# Substitutions in a nanobody against an acyl carrier protein

Target, an acyl carrier protein from Actinomycetes: MPNTTSSNLDQVRNWLLARTTERDSIDPDEDLITARLVDSLSFVEFVLTIEEASGVEIDREAIDLDDFRTLKAIERKFF

Starting nanobody (VHH): QLQLVESGGGLVQAGGSMRLSCAASGFISNFVVGWHRQAPGKQRELVAKIEGDETSYDDSVKGRFTISRDNTKNTVYLQMNSLKVEDTAVYYCAAVNPKGNSVSVYWGQGTQVTVSS

Predicted structure:
């Protein structure tokens, strides 16, 4: 089915949106950390959500925040 | 490589108390440490965190749960009082060590807490 990658990224987007009542969309180039959609310990849940949605195991001891700052970066790295 | 081991879970009656421990294999005094839980069919959620001397709690547990740290033992605790059936979950200890533009994240294997009515 051709929509797997797109719908799986939507799982991550929906998780981010569930953490706020202030918006209903996220710009793909928006810095998620500066926008406070993810903080230090919600980052733990964020990583787990990305692993579940992408099927990719993430090296938790050496996470580069630039790979996680935007939906575009997440899609490029993991999807 | 930091390892985290949770202990102290088990079966408890509603209204009861239980203390969870998260023992670390190394120093965690500069880490952000939290307790998360995952109930059946639900996503894992942050319950309590400690960062330095600052603590914070999810609204569902505020006033009932207390997170604390003993840095001499590299151990973080979760004291759970007035337990409710809805507190039933696997409880995970997590630690985050931010280092500039990189992050290290550590999880334990979890400990089951079951609250019976």
């Amino acid at each position: 089915m051709p929509n797997t990658t797109s719908s799986n990224l939507d799982q991550v987007r929906n998780w981010l949106l569930a953490r706020t009542t202030e918006r209903d969309s996220i710009d793909p180039d928006e810095d998620l950390i500066t926008a406070r959609l993810v903080d230090s310990l919600s980052f733990v849940e964020f990583v787990l959500t990305i692993e579940e949605a992408s099927g990719v195991e993430i090296d938790r001891e050496a996470i580069d925040l630039d790979d996680f700052r935007t939906l575009k970066a997440i899609e490029r790295k993991f999807f | 490589q930091l390892q985290l081991v949770e202990s102290g879970g088990g079966l408890v009656q509603a209204g009861g108390s239980m203390r969870l421990s998260c023992a670390a294999s190394g120093f965690i005094s500069n880490f952000v440490v939290g307790w998360h839980r995952q109930a059946p069919g639900k996503q894992r959620e942050l319950v309590a965190k400690i960062e330095g001397d600052e603590t914070s709690y999810d609204d569902s547990v505020k006033g009932r749960f207390t997170i604390s740290r003993d840095n001499t033992k590299n151990t973080v605790y979760l004291q759970m009082n007035s337990l409710k059936v809805e507190d039933t979950a696997v409880y995970y200890c997590a630690a985050v060590n931010p280092k500039g533009n990189s992050v290290s994240v550590y999880w334990g294997q979890g400990t089951q807490v079951t609250v019976s009515s």

The target site combines a hydrophobic patch (L41, F43, V44, L48, I63, L65) with charged residues (E45, R60, E61, D64, D66, R69). The nanobody's CDR3 runs along target residues 60 to 65, pairing backbone to backbone, while its framework meets target L41, V44, E45 and L48. Numbering is sequential along each chain and follows no antibody scheme.

Every structure and binding outcome here is computed rather than measured. Each round alters the working design, the best so far, and is compared with it.

## Round 1

Q: What do V103L and V105I in CDR3 do together?

A: Predicted binding is improved, and both are kept. Binder L103 retains valine's contacts with target F43, I63 and L65, while I105 trades target F43 for V47. Backbone pairing survives, though binder Q1 and A94 lose their contacts. Slightly larger side chains may fill the patch better, but neither substitution can be credited alone.

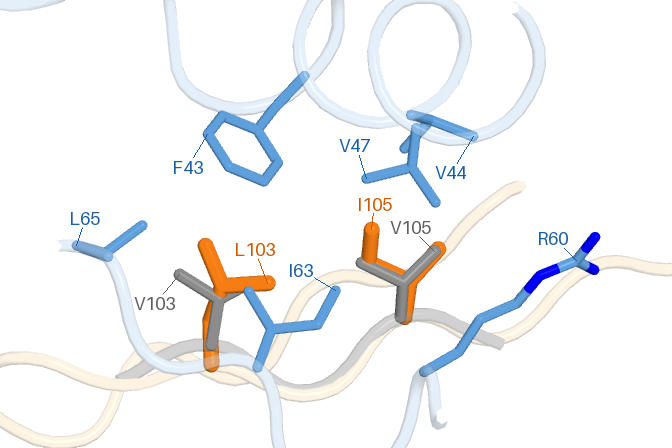
V103L and V105I beside target F43, V44, V47, I63 and L65, with old side chains gray, new ones orange and target residues blue. Dashes in these pictures mark polar contacts in a single prediction; the text counts only contacts that most of the models share.

## Round 2

Q: How does K99R in CDR3 fare?

A: Predicted binding is essentially unchanged, so K99 stays. Neither positive side chain holds a steady contact with the target, although binder V32 now touches target S40.

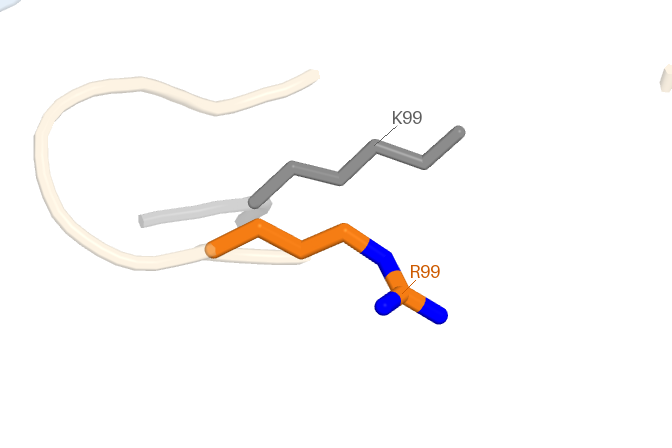
K99R, with no target residue near enough to draw.

## Round 3

Q: What follows from N30D in CDR1 with P98T in CDR3?

A: Computed binding goes up, and both enter the working design. Position 30 makes no lasting contact before or after. T98 grazes target L65, where proline had no steady contact, and binder I105 regains target F43. Replacing the rigid proline might let the loop settle, but the two effects are not separated.

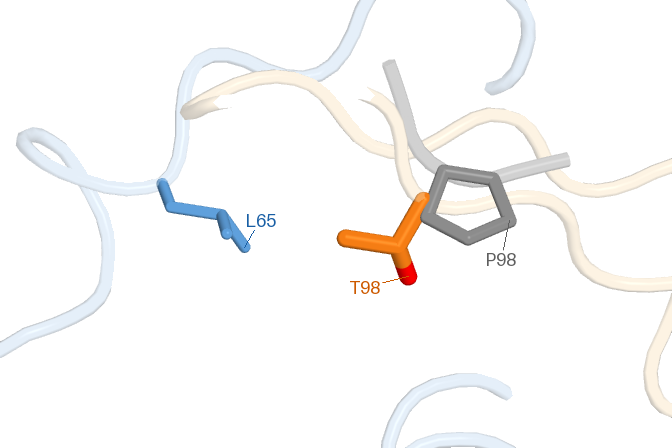
P98T beside target L65.

## Round 4

Q: What is the effect of F31Y in CDR1?

A: Computed binding stays about level, and F31 remains. With or without the hydroxyl, the ring has no steady partner on the target.

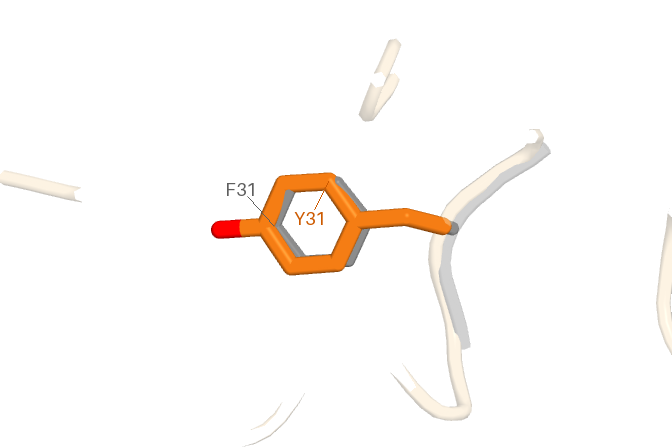
F31Y, with no target residue in drawing range.

## Round 5

Q: What happens with N101A in CDR3?

A: Predicted binding is reduced, so N101 stays. Alanine keeps the backbone hydrogen bond to target L65 but loses asparagine's bonds to target D64, D66 and R69. That polar network probably matters, and a new salt bridge from binder K49 to target D39 does not make up for it.

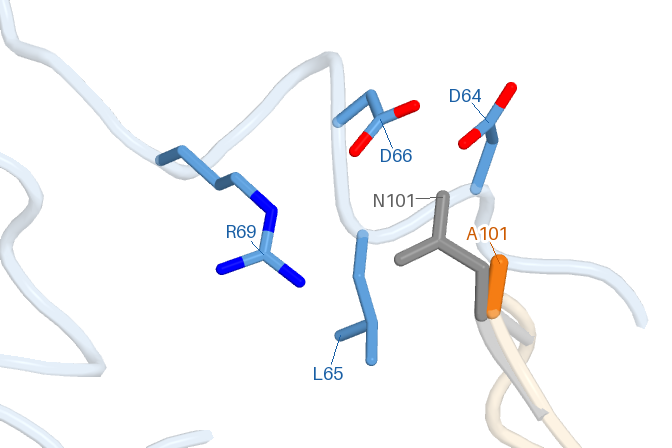
N101A among target D64, L65, D66 and R69.

## Round 6

Q: How does K49W in CDR2 fare alongside K99R and S102I in CDR3?

A: The combination is computed to be favorable and is carried forward. Where serine only brushed target I63 and L65, I102 rests against A62, I63 and D64. W49 contacts target L41 as lysine did, while binder V32 loses its contact there. R99 has no steady partner and made little difference in round 2, so the added hydrophobic surface at 49, 102 or both is the likelier cause.

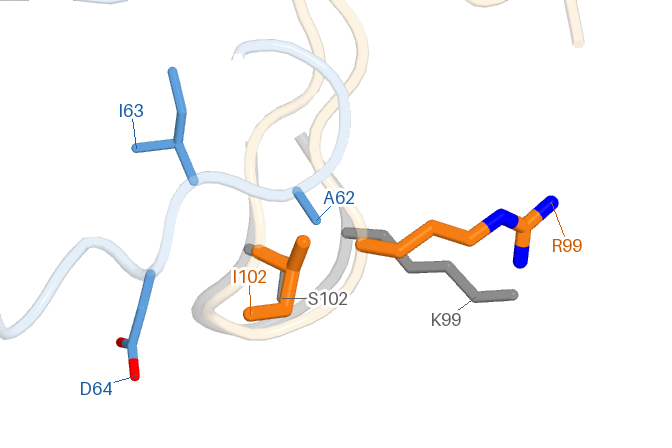
S102I and K99R, shown with target A62, I63 and D64.

## Round 7

Q: What does S56G in CDR2 do?

A: Computed binding goes up, and G56 is adopted. Neither residue engages the target steadily, so the contacts do not explain the gain.

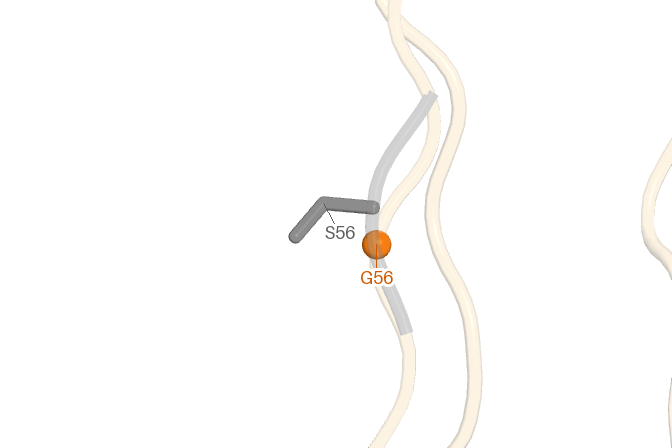
S56G, with no target residue close enough to show.

## Round 8

Q: What comes of I102R, S104T and I105L in CDR3?

A: Computed binding goes down, and none is kept. R102 merely skims target I63, giving up isoleucine's broader packing. T104 still touches target E61 but lacks serine's hydrogen bond to its backbone. L105 keeps target V44 and leans on R60, losing F43, V47 and I63. Any of these losses could contribute.

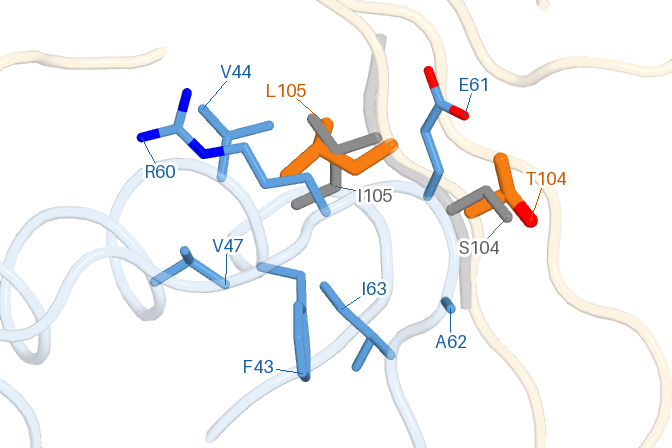
I105L and S104T with target F43, V44, V47, R60, E61 and I63.

## Round 9

Q: How does E54V in CDR2 fare?

A: The substitution is computed to be roughly neutral, so E54 stays. It removes a charge at a position where neither residue makes lasting target contact.

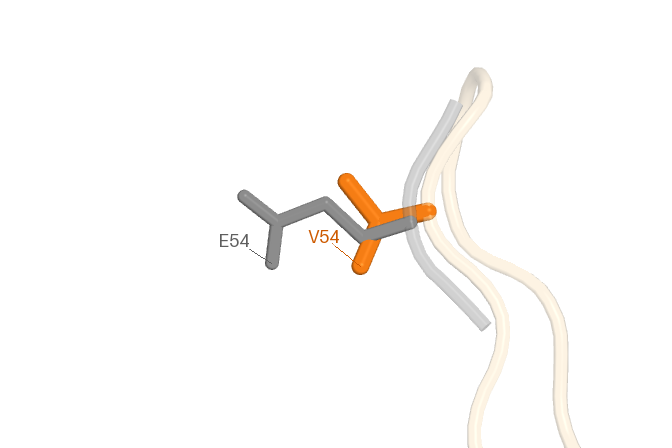
E54V, with no target residue near enough to draw.

## Round 10

Q: What is the effect of S29G in CDR1?

A: Predicted binding is about the same, and S29 remains. Serine and glycine alike lack a steady contact with the target.

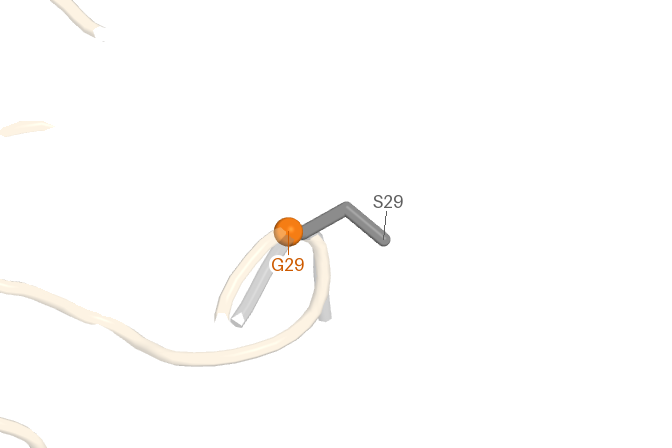
S29G, with no target residue in drawing range.

## Round 11

Q: What happens with F31I in CDR1, W49K in CDR2 and L103P in CDR3?

A: Predicted binding is greatly reduced, and the set is dropped. The variant cannot be placed reliably on the target, so its contacts are unknown. L103P is a plausible cause: leucine lay against target F43, I63 and L65 and paired with the I63 backbone, whereas proline lacks a backbone NH and disrupts strands. The other substitutions may share the blame.

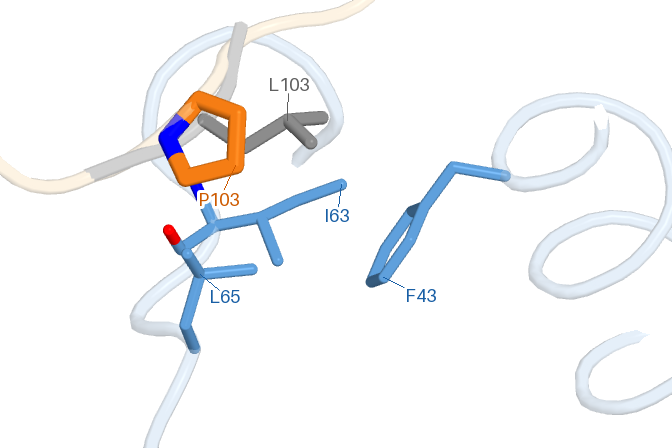
L103P, laid onto the earlier design's pose, with target F43, I63 and L65.

## Round 12

Q: What do N101W and I102Y in CDR3 do together?

A: Computed binding goes down sharply, and neither is kept. W101 holds the backbone bond to target L65 but forfeits the hydrogen bonds to D64, D66 and R69. Y102 keeps target I63 and D64 but loses A62. Binder Q43 gains a hydrogen bond to target E52. The lost polar network probably hurts again, perhaps compounded by two bulky neighboring rings.

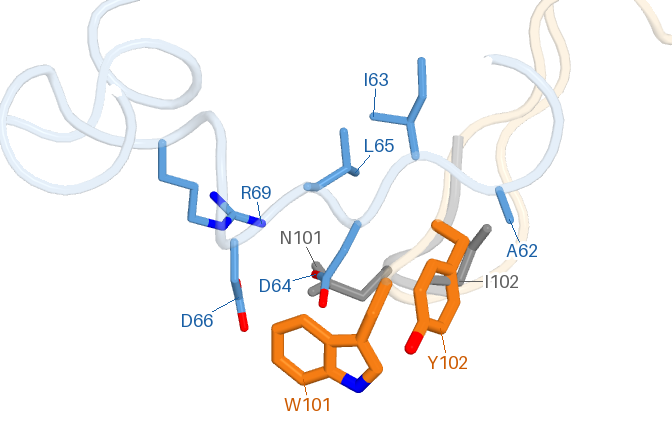
N101W and I102Y with target A62 through D66 and R69.

## Round 13

Q: What follows from I105F in CDR3?

A: It is computed to be strongly unfavorable, so I105 stays. Phenylalanine keeps target V44, V47 and I63 and the backbone bond to R60, but loses F43 and lies against R60. Binder Q1 also regains target E61. With so much contact preserved, the large drop suggests that the ring's shape fits this spot poorly.

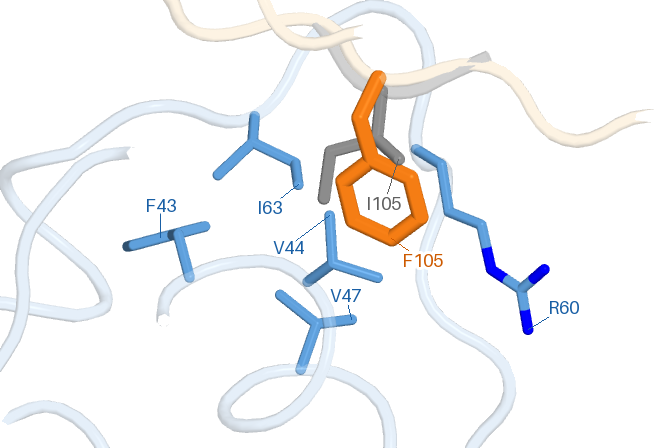
I105F among target F43, V44, V47, R60 and I63.

## Round 14

Q: How does W49Y in CDR2 fare with T98D and S104R in CDR3?

A: Predicted binding is much reduced, and the working design stands. Y49 still meets target L41, D98 loses threonine's faint contact with target S40 and L65, and R104 touches target E61 without bonding to its backbone. That bond also vanishes in round 8, hinting that serine matters, though neither round isolates it.

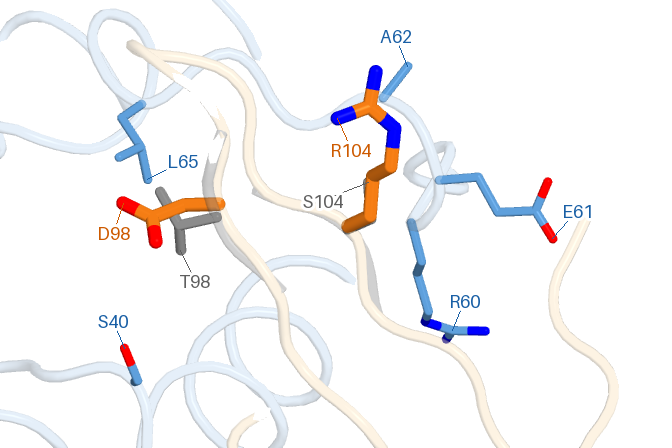
S104R and T98D with target S40, R60, E61, A62 and L65.

## Round 15

Q: What does N97R in CDR3 do?

A: Predicted binding is improved, and R97 is kept. Neither residue touches the target steadily, so contacts offer no explanation. A positive charge might complement the acidic target from a distance.

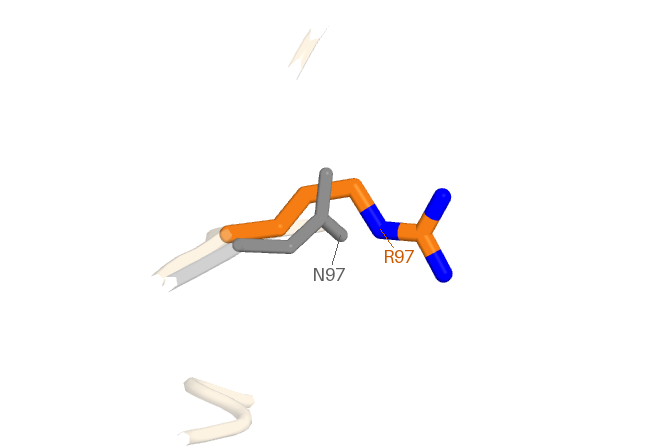
N97R, with no target residue close enough to show.

## Round 16

Q: What comes of N101D in CDR3?

A: Computed binding goes down, so N101 stays. Aspartate keeps the backbone bond to target L65 and forms a salt bridge with R69, but loses the hydrogen bonds to D64 and D66 and puts a negative charge beside D66. Binder I105 also loses target F43. Asparagine can both donate and accept hydrogen bonds, which probably suits this mix of charges better.

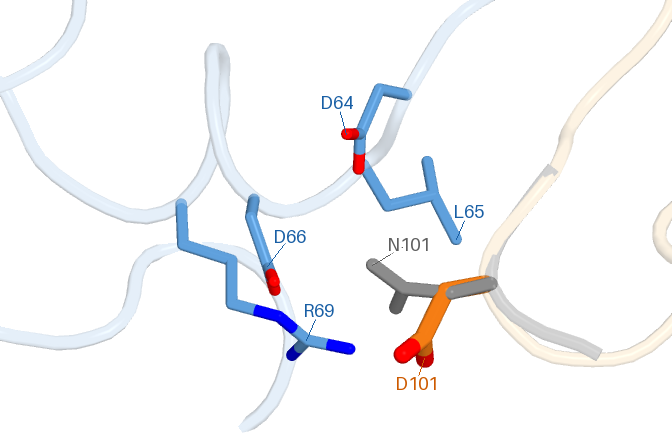
N101D among target D64, L65, D66 and R69.

## The final design and what the target wants

The best design overall is that of round 15, with predicted binding greatly improved over the start. It carries N30D, K49W, S56G, N97R, P98T, K99R, S102I, V103L and V105I.

Final sequence: QLQLVESGGGLVQAGGSMRLSCAASGFISDFVVGWHRQAPGKQRELVAWIEGDETGYDDSVKGRFTISRDNTKNTVYLQMNSLKVEDTAVYYCAAVRTRGNILSIYWGQGTQVTVSS

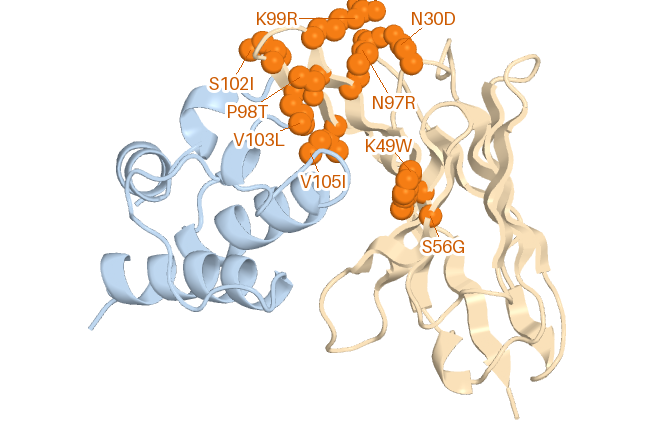
The final complex, target pale blue and binder pale orange, with side chains that differ from the start as orange spheres.

The predictions favor a CDR3 whose residues 101, 103 and 105 pair with the backbone of target L65, I63 and R60. Along it they favor aliphatic side chains: I102 against target A62 to D64, L103 against F43, I63 and L65, and I105 against F43, V44 and I63. Small, neutral polar residues supply further hydrogen bonds, from N101 to target D64, D66 and R69 and, with less certain importance, from S104 to the E61 backbone.

Around this core, binder W49 and L46 cover target L41, H36 bonds to target E45, Y106 rests on target E61, and R44 and W107 meet target L48. Of these, only position 49 is varied, and never alone.

The predictions disfavor replacing N101 with alanine or aspartate, and strongly disfavor phenylalanine at 105. Combined substitutions also caution against proline at 103, aromatic rings at 101 and 102, and larger residues at 104.